Minibinder mutations against a Streptomyces lipocalin-like protein

A phenylalanine on one of the target's strands lay against two helices of the starting 70-residue minibinder, with lysines and glutamates nearby. The target was a lipocalin-like domain-containing protein from Streptomyces. Every structure and binding outcome here was computed, and nothing was measured.

Target sequence: MSKQRWVGTVLLSLSMGLVSGCLGSPEPQAEHVTRSDLVGEWHAGGMCDSSVRLEEDGSARVSRWPTALNDKGRIAQRKNGTGTWMLETFQGKQELKVKLGKTFETVLLRQSDGRLMLLQIPGDDPDNSIGCRFMRVHEPS

Starting binder: GERRLYFYRKRYENISAEFFEENGPKASFEEFKKFFEELRKKNPNKYMPEEIKFAKKLWPYLKRLYLKLR

The two are predicted to dock like this:
Amino acid sequence: MSKQRWVGTVLLSLSMGLVSGCLGSPEPQAEHVTRSDLVGEWHAGGMCDSSVRLEEDGSARVSRWPTALNDKGRIAQRKNGTGTWMLETFQGKQELKVKLGKTFETVLLRQSDGRLMLLQIPGDDPDNSIGCRFMRVHEPS
Amino acid sequence: GERRLYFYRKRYENISAEFFEENGPKASFEEFKKFFEELRKKNPNKYMPEEIKFAKKLWPYLKRLYLKLR
Repeated sequence: MSKQRWVGTVLLSLSMGLVSGCLGSPEPQAEHVTRSDLVGEWHAGGMCDSSVRLEEDGSARVSRWPTALNDKGRIAQRKNGTGTWMLETFQGKQELKVKLGKTFETVLLRQSDGRLMLLQIPGDDPDNSIGCRFMRVHEPS
Repeated sequence: GERRLYFYRKRYENISAEFFEENGPKASFEEFKKFFEELRKKNPNKYMPEEIKFAKKLWPYLKRLYLKLR
């Protein structure tokens, strides 16, 4: 038995459809995440077009990581670089913390169709935000 | 809600990281308050005075975060 996959994503989405507001993610909170679940390479497609690699030793590498949005809510700045990461719990919910240079990033841990998803919300404006949804990259072969 | 909390934490995680980098991880919350007031004077429409109460509630967390990931 591995971590529980959340099968009812469609039902949760319908429930969240009853809540008006600025929800950045209808996907439910991931539970019982381990470091081994996080180690590896992750990619966000679409406008985010970004990758992050988490290493077992706590090091992290990001490619094209969104760092800022413009006035129209689109990605305006990106960063390549290395840093560190840890799995942390804040108020009963597990999160991924990443330090890139002098800045901390809180990456949310959600489930999407039974799979762990990393949710990065770039920018600093709660009224003008997007969500970058990173899914684990399967090894090519 | 969760979205608002996310952005407020992100804001203070980064403000406190800058503060600890300049003043060391043993610097006090009272010293942080002075640092925050100077930041507020430069950006009065961005940072409201009541926000320091939120930072106070987060202070043990902000110190721990800096120490773990510095």

That phenylalanine was target F104. Binder helix 1 ran from it to the target's I121–S129 loop, while helix 3 covered strand residues from T84 to K99. Each round mutated the baseline, the best binder so far.

Round 1. K10F/K68Y was predicted to weaken the interaction greatly. In helix 1, K10 had hydrogen-bonded to the backbone of target I121 and G123, which phenylalanine's ring cannot do. In helix 3, K68 had touched target M86 and formed a salt bridge with E88. The variant gave no reliable pose, so neither mutation could be singled out, and it was dropped.

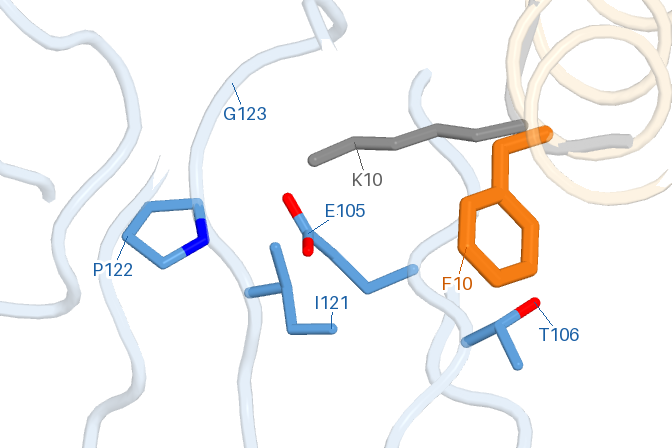
K10F near target I121 and G123, with the old side chain gray, the new one orange and target residues blue. The close-ups each come from a single predicted structure, whose polar contacts are dashed; some don't hold up in repeat predictions, and the text doesn't count them.

Round 2. Predicted affinity after E13Q was about unchanged. This helix 1 glutamate had paired with target K97, touched F104 and hydrogen-bonded to T106. Glutamine hydrogen-bonded to both K97 and T106, suggesting that a neutral polar group could stand in for the charge. The baseline stayed.

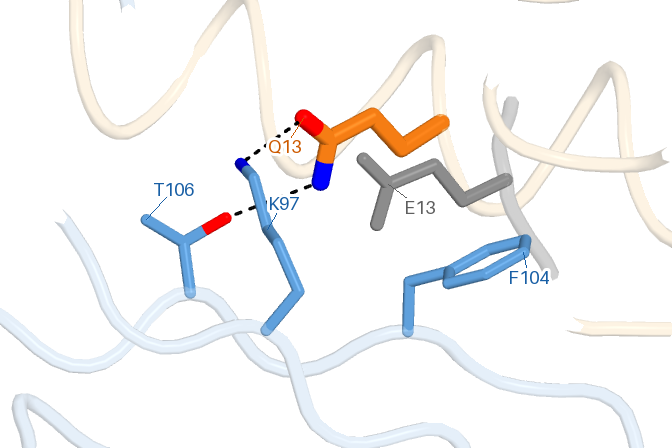
E13Q with target K97, F104 and T106.

Round 3. For modelled binding, E2M/L5I/R64W/L69H was roughly neutral. In helix 1, M2 traded a salt bridge with target R110 for contact with C22, and I5 made no steady contact. In helix 3, W64 gave up the salt bridge to target E88, while H69 hydrogen-bonded to E88 but left T84 and W85. The pose shifted, and nothing was kept.

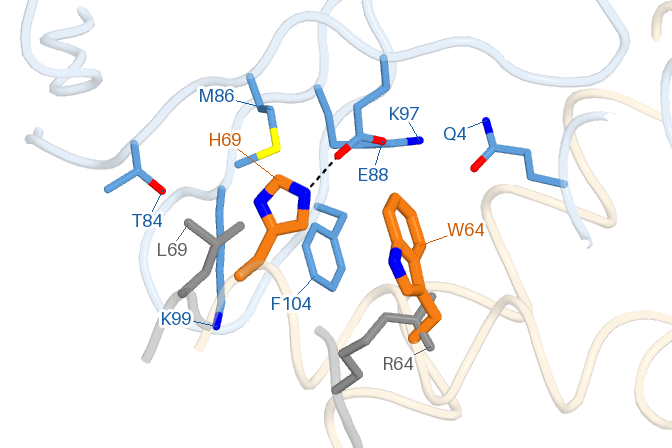
L69H and R64W with target M86, E88, K97 and F104.

Round 4. With R3L/R9K, both in helix 1, the binder was expected to bind more readily. R3 had touched target P126 and hydrogen-bonded to its backbone; leucine lost that bond but reached I121 as well. K9 retained arginine's contact with target F90 and salt bridge to E95. Added nonpolar contact was a plausible cause, though the mutations were not separated. This became the baseline.

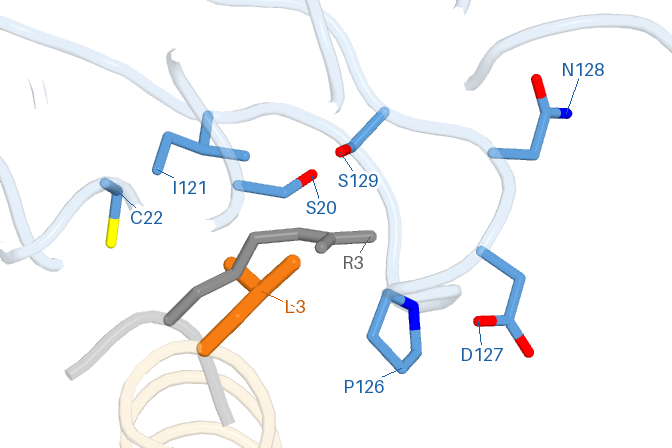
R3L with target I121 and P126.

Round 5. The R64Y variant roughly matched the baseline's predicted strength. On helix 3, tyrosine replaced a salt bridge to target E88 with a hydrogen bond and packing, and binder K68 also lost its bridge to E88. Charge pairing there appeared replaceable. The mutation was set aside.

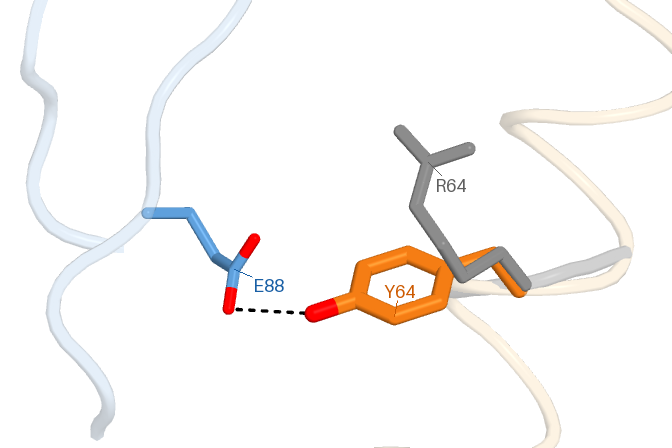
R64Y with target E88, the old binder overlaid on the new pose.

Round 6. Computed affinity following E2D/L58R stayed about level. E2 had rested against target L23, whereas the shorter aspartate only grazed C22. In helix 3, R58 still met target F90, presumably through its aliphatic stem. Small gains and losses occurred elsewhere, and the baseline was retained.

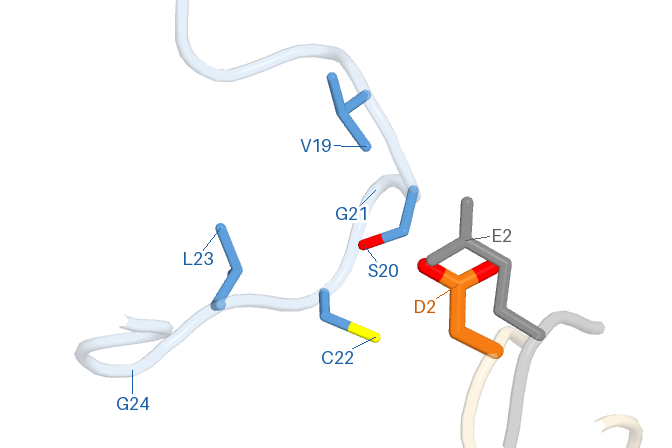
E2D with target C22 and L23.

Round 7. L58A/L65F, both in helix 3, made little difference to predicted binding. A58 lost contact with target F90, while F65 lay against K97 and F104 as leucine had. Either the F90 contact was dispensable or gains elsewhere, including a salt bridge from binder K10 to target E105, offset it. Neither mutation was carried forward.

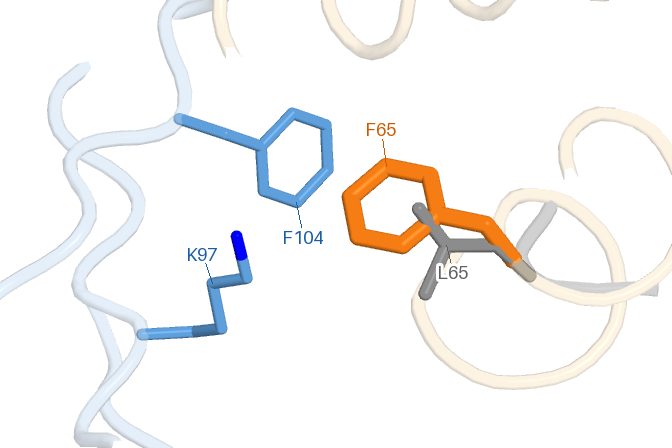
L65F with target K97 and F104, the old binder overlaid on the new pose.

Round 8. Carrying L3R/L69F, the binder was modelled to bind more readily. R3 gave up target I121 but touched L23 and P126 and hydrogen-bonded to their backbones. At the end of helix 3, F69 kept leucine's contacts with target T84, W85, M86, K97 and F104 and added K99. A broad ring plausibly suited this bed of nonpolar groups and lysine stems, but either mutation could have helped. Both entered the baseline.

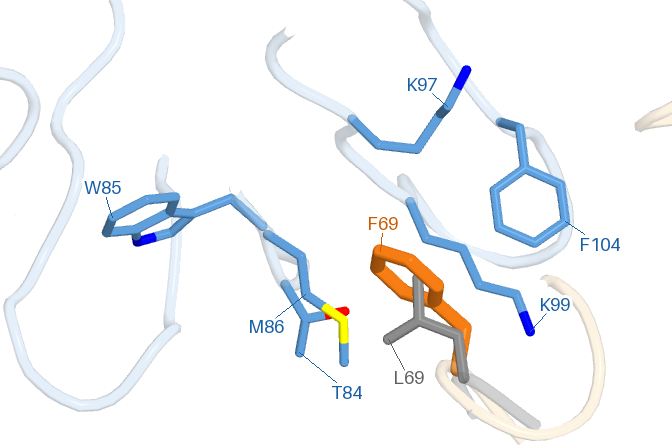
L69F with target W85, M86, K99 and F104, the old binder overlaid on the new pose.

Round 9. The interaction lost predicted strength with A17T/E50G. In helix 1, threonine touched target F104 just as alanine had, and position 50 in helix 3 had no steady target contact before or after. The contacts did not explain the loss, although both new residues favor helices less than those they replaced. The pair was discarded.

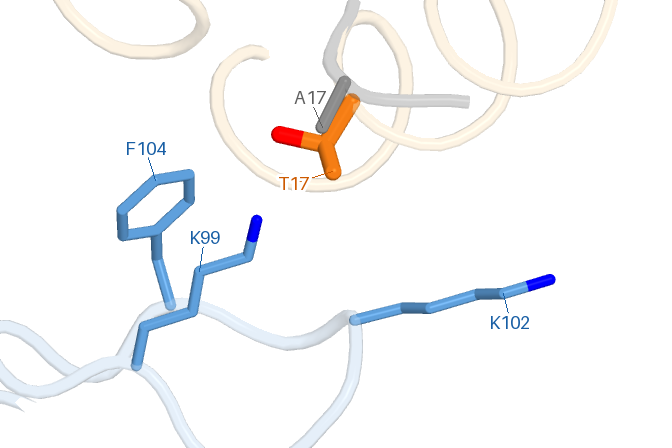
A17T with target K99, K102 and F104.

Round 10. Expected affinity after Y6R/E13V was far lower. In helix 1, Y6 had nestled among target L23, T106, L108 and I121, a largely nonpolar patch probably unsuited to arginine. Valine could not reproduce E13's polar bonds to target K97 and T106. No dependable pose emerged to distinguish these explanations, and the baseline stood.

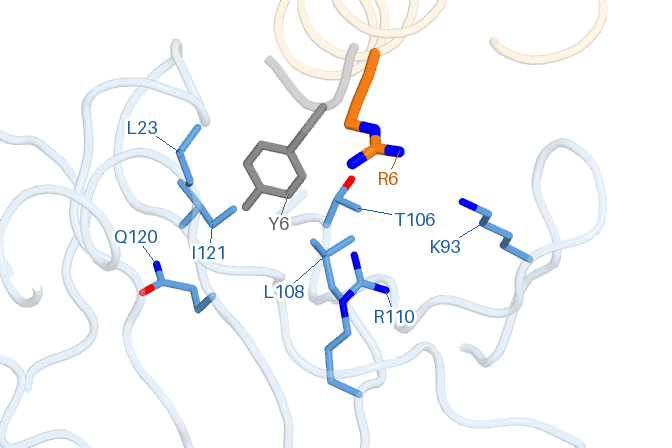
Y6R with target L23, T106, L108 and I121.

Round 11. For predicted binding, E2R/E13Q was strongly detrimental. Position 2 left target C22 and placed a positive charge beside K93. Q13 still hydrogen-bonded to target K97 and T106. Since E13Q alone had been neutral on an earlier baseline, repulsion at R2 was the likelier cause. The variant was dropped.

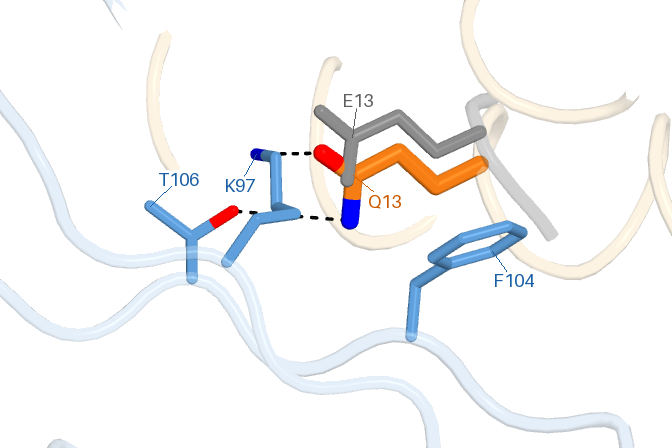
E13Q with target K97, F104 and T106.

Round 12. With E2R/L5Y/F54Y/F69L, the binder was predicted to bind far less readily. R2 again sat near target K93, and L69 retained M86 and F104 but lost packing against T84, W85, K97 and K99. Y5 gained a hydrogen bond to target Q91, while Y54 in helix 3 made no steady contact. Repulsion and thinner packing may both have contributed. None was kept.

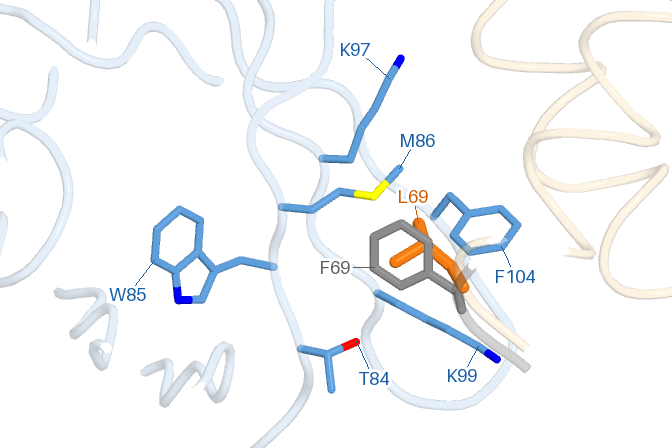
F69L with target T84, W85, M86, K97 and F104.

Round 13. The R4G/E51K/L65M/F69Y variant lost much of the baseline's modelled strength. M65 exchanged target F104 for E88. Y69 also met E88 but no longer reached T84, W85 or K97, perhaps because its hydroxyl fitted poorly. Binder positions 4 and 51 had no steady target contacts, though glycine could have loosened helix 1. The causes remained entangled, and the baseline held.

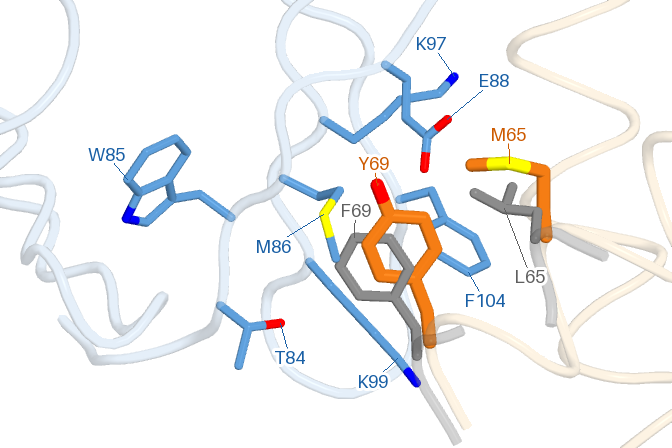
F69Y and L65M with target M86, E88, K97 and F104.

Round 14. Computed affinity following E2A/L58G/Y61Q/L65N fell sharply. E2 had touched target C22. Along helix 3, L58 and Y61 had covered target F90, Y61 had hydrogen-bonded to K97, and L65 had met K97 and F104. Stripping that greasy face probably hurt, but the variant could not be placed with confidence. It was not kept.

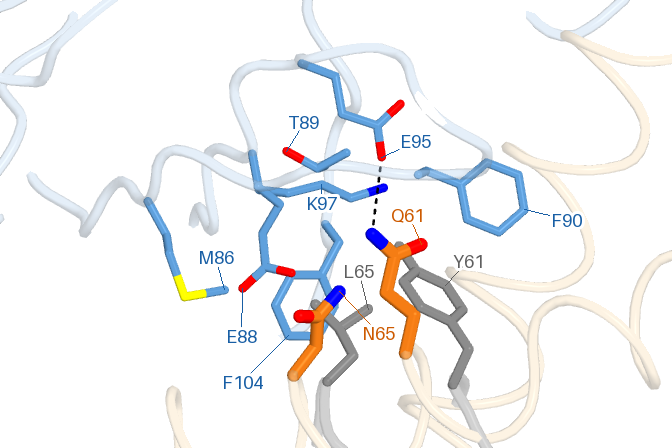
Y61Q and L65N with target F90, K97 and F104.

Round 15. R3L on its own was beneficial for predicted binding. Leucine gave up arginine's hydrogen bonds to the target L23 and P126 backbones and settled against I121 and P126. Binder F54 also gained contact with target L11. Nonpolar packing apparently suited position 3 better, which suggested that L69F had driven the gain in round 8. This became the baseline.

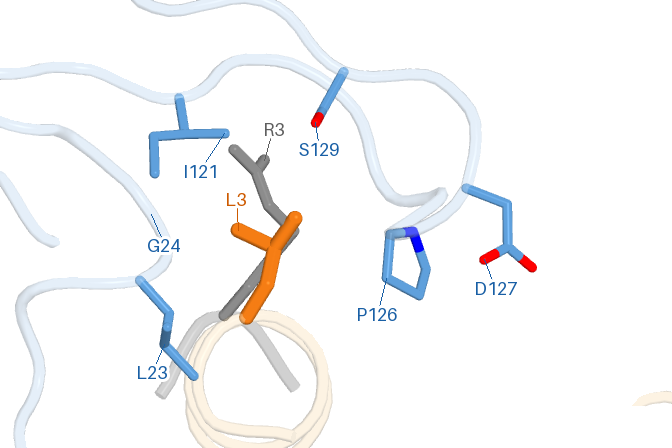
R3L with target L23, I121 and P126.

Round 16. Given Y6F/E21D/N45D/K53E, the binder was expected to bind more readily. F6 lost the hydrogen bond to the target T106 backbone but kept packing against T106, L108 and I121 and added L23. The backbone of binder loop residue D45 hydrogen-bonded to target K3. D21 in helix 1 skimmed target K102, and E53 in helix 3 brushed L11 as lysine had. No mutation was isolated, and all were kept.

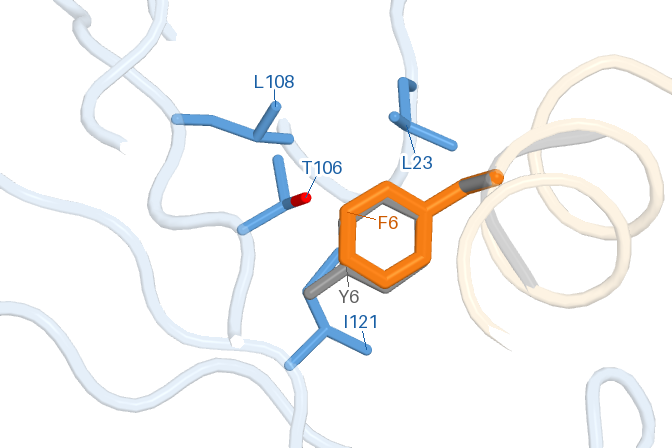
Y6F with target L23, T106, L108 and I121.

The round 16 design was the best overall, with a confidently modelled interface and far stronger predicted binding than the start. It carried R3L/Y6F/R9K/E21D/N45D/K53E/L69F.

Final binder: GELRLFFYKKRYENISAEFFDENGPKASFEEFKKFFEELRKKNPDKYMPEEIEFAKKLWPYLKRLYLKFR

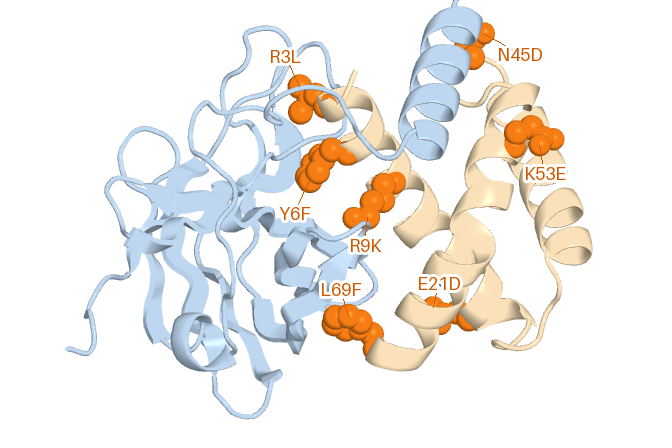
The final complex, with the target pale blue, the binder pale orange and side chains that differ from the start shown as orange spheres.

Overall, the predictions favored nonpolar packing on both helices, bordered by polar contacts. On helix 1, they favored leucine at position 3 against target I121 and P126, and an aromatic ring at 6 against L23 and L108. Binder F7, never varied, covered the adjoining target loop. On helix 3, they favored phenylalanine at 69 across target T84–M86 and F104, with leucine or phenylalanine at 65 and Y61 retained beside target F90.

Among polar contacts, the best model paired binder K9 with target E95, K10 with E105, E13 with K97 and K68 with E88. Glutamine also served at 13, and positions 58 and 64 were tolerant. The predictions argued against arginine at 2 near target K93, arginine at 6, loss of polar groups at 10 or 13, small polar replacements along the face of helix 3, and new glycines within helices, although each of these warnings came from combined mutations.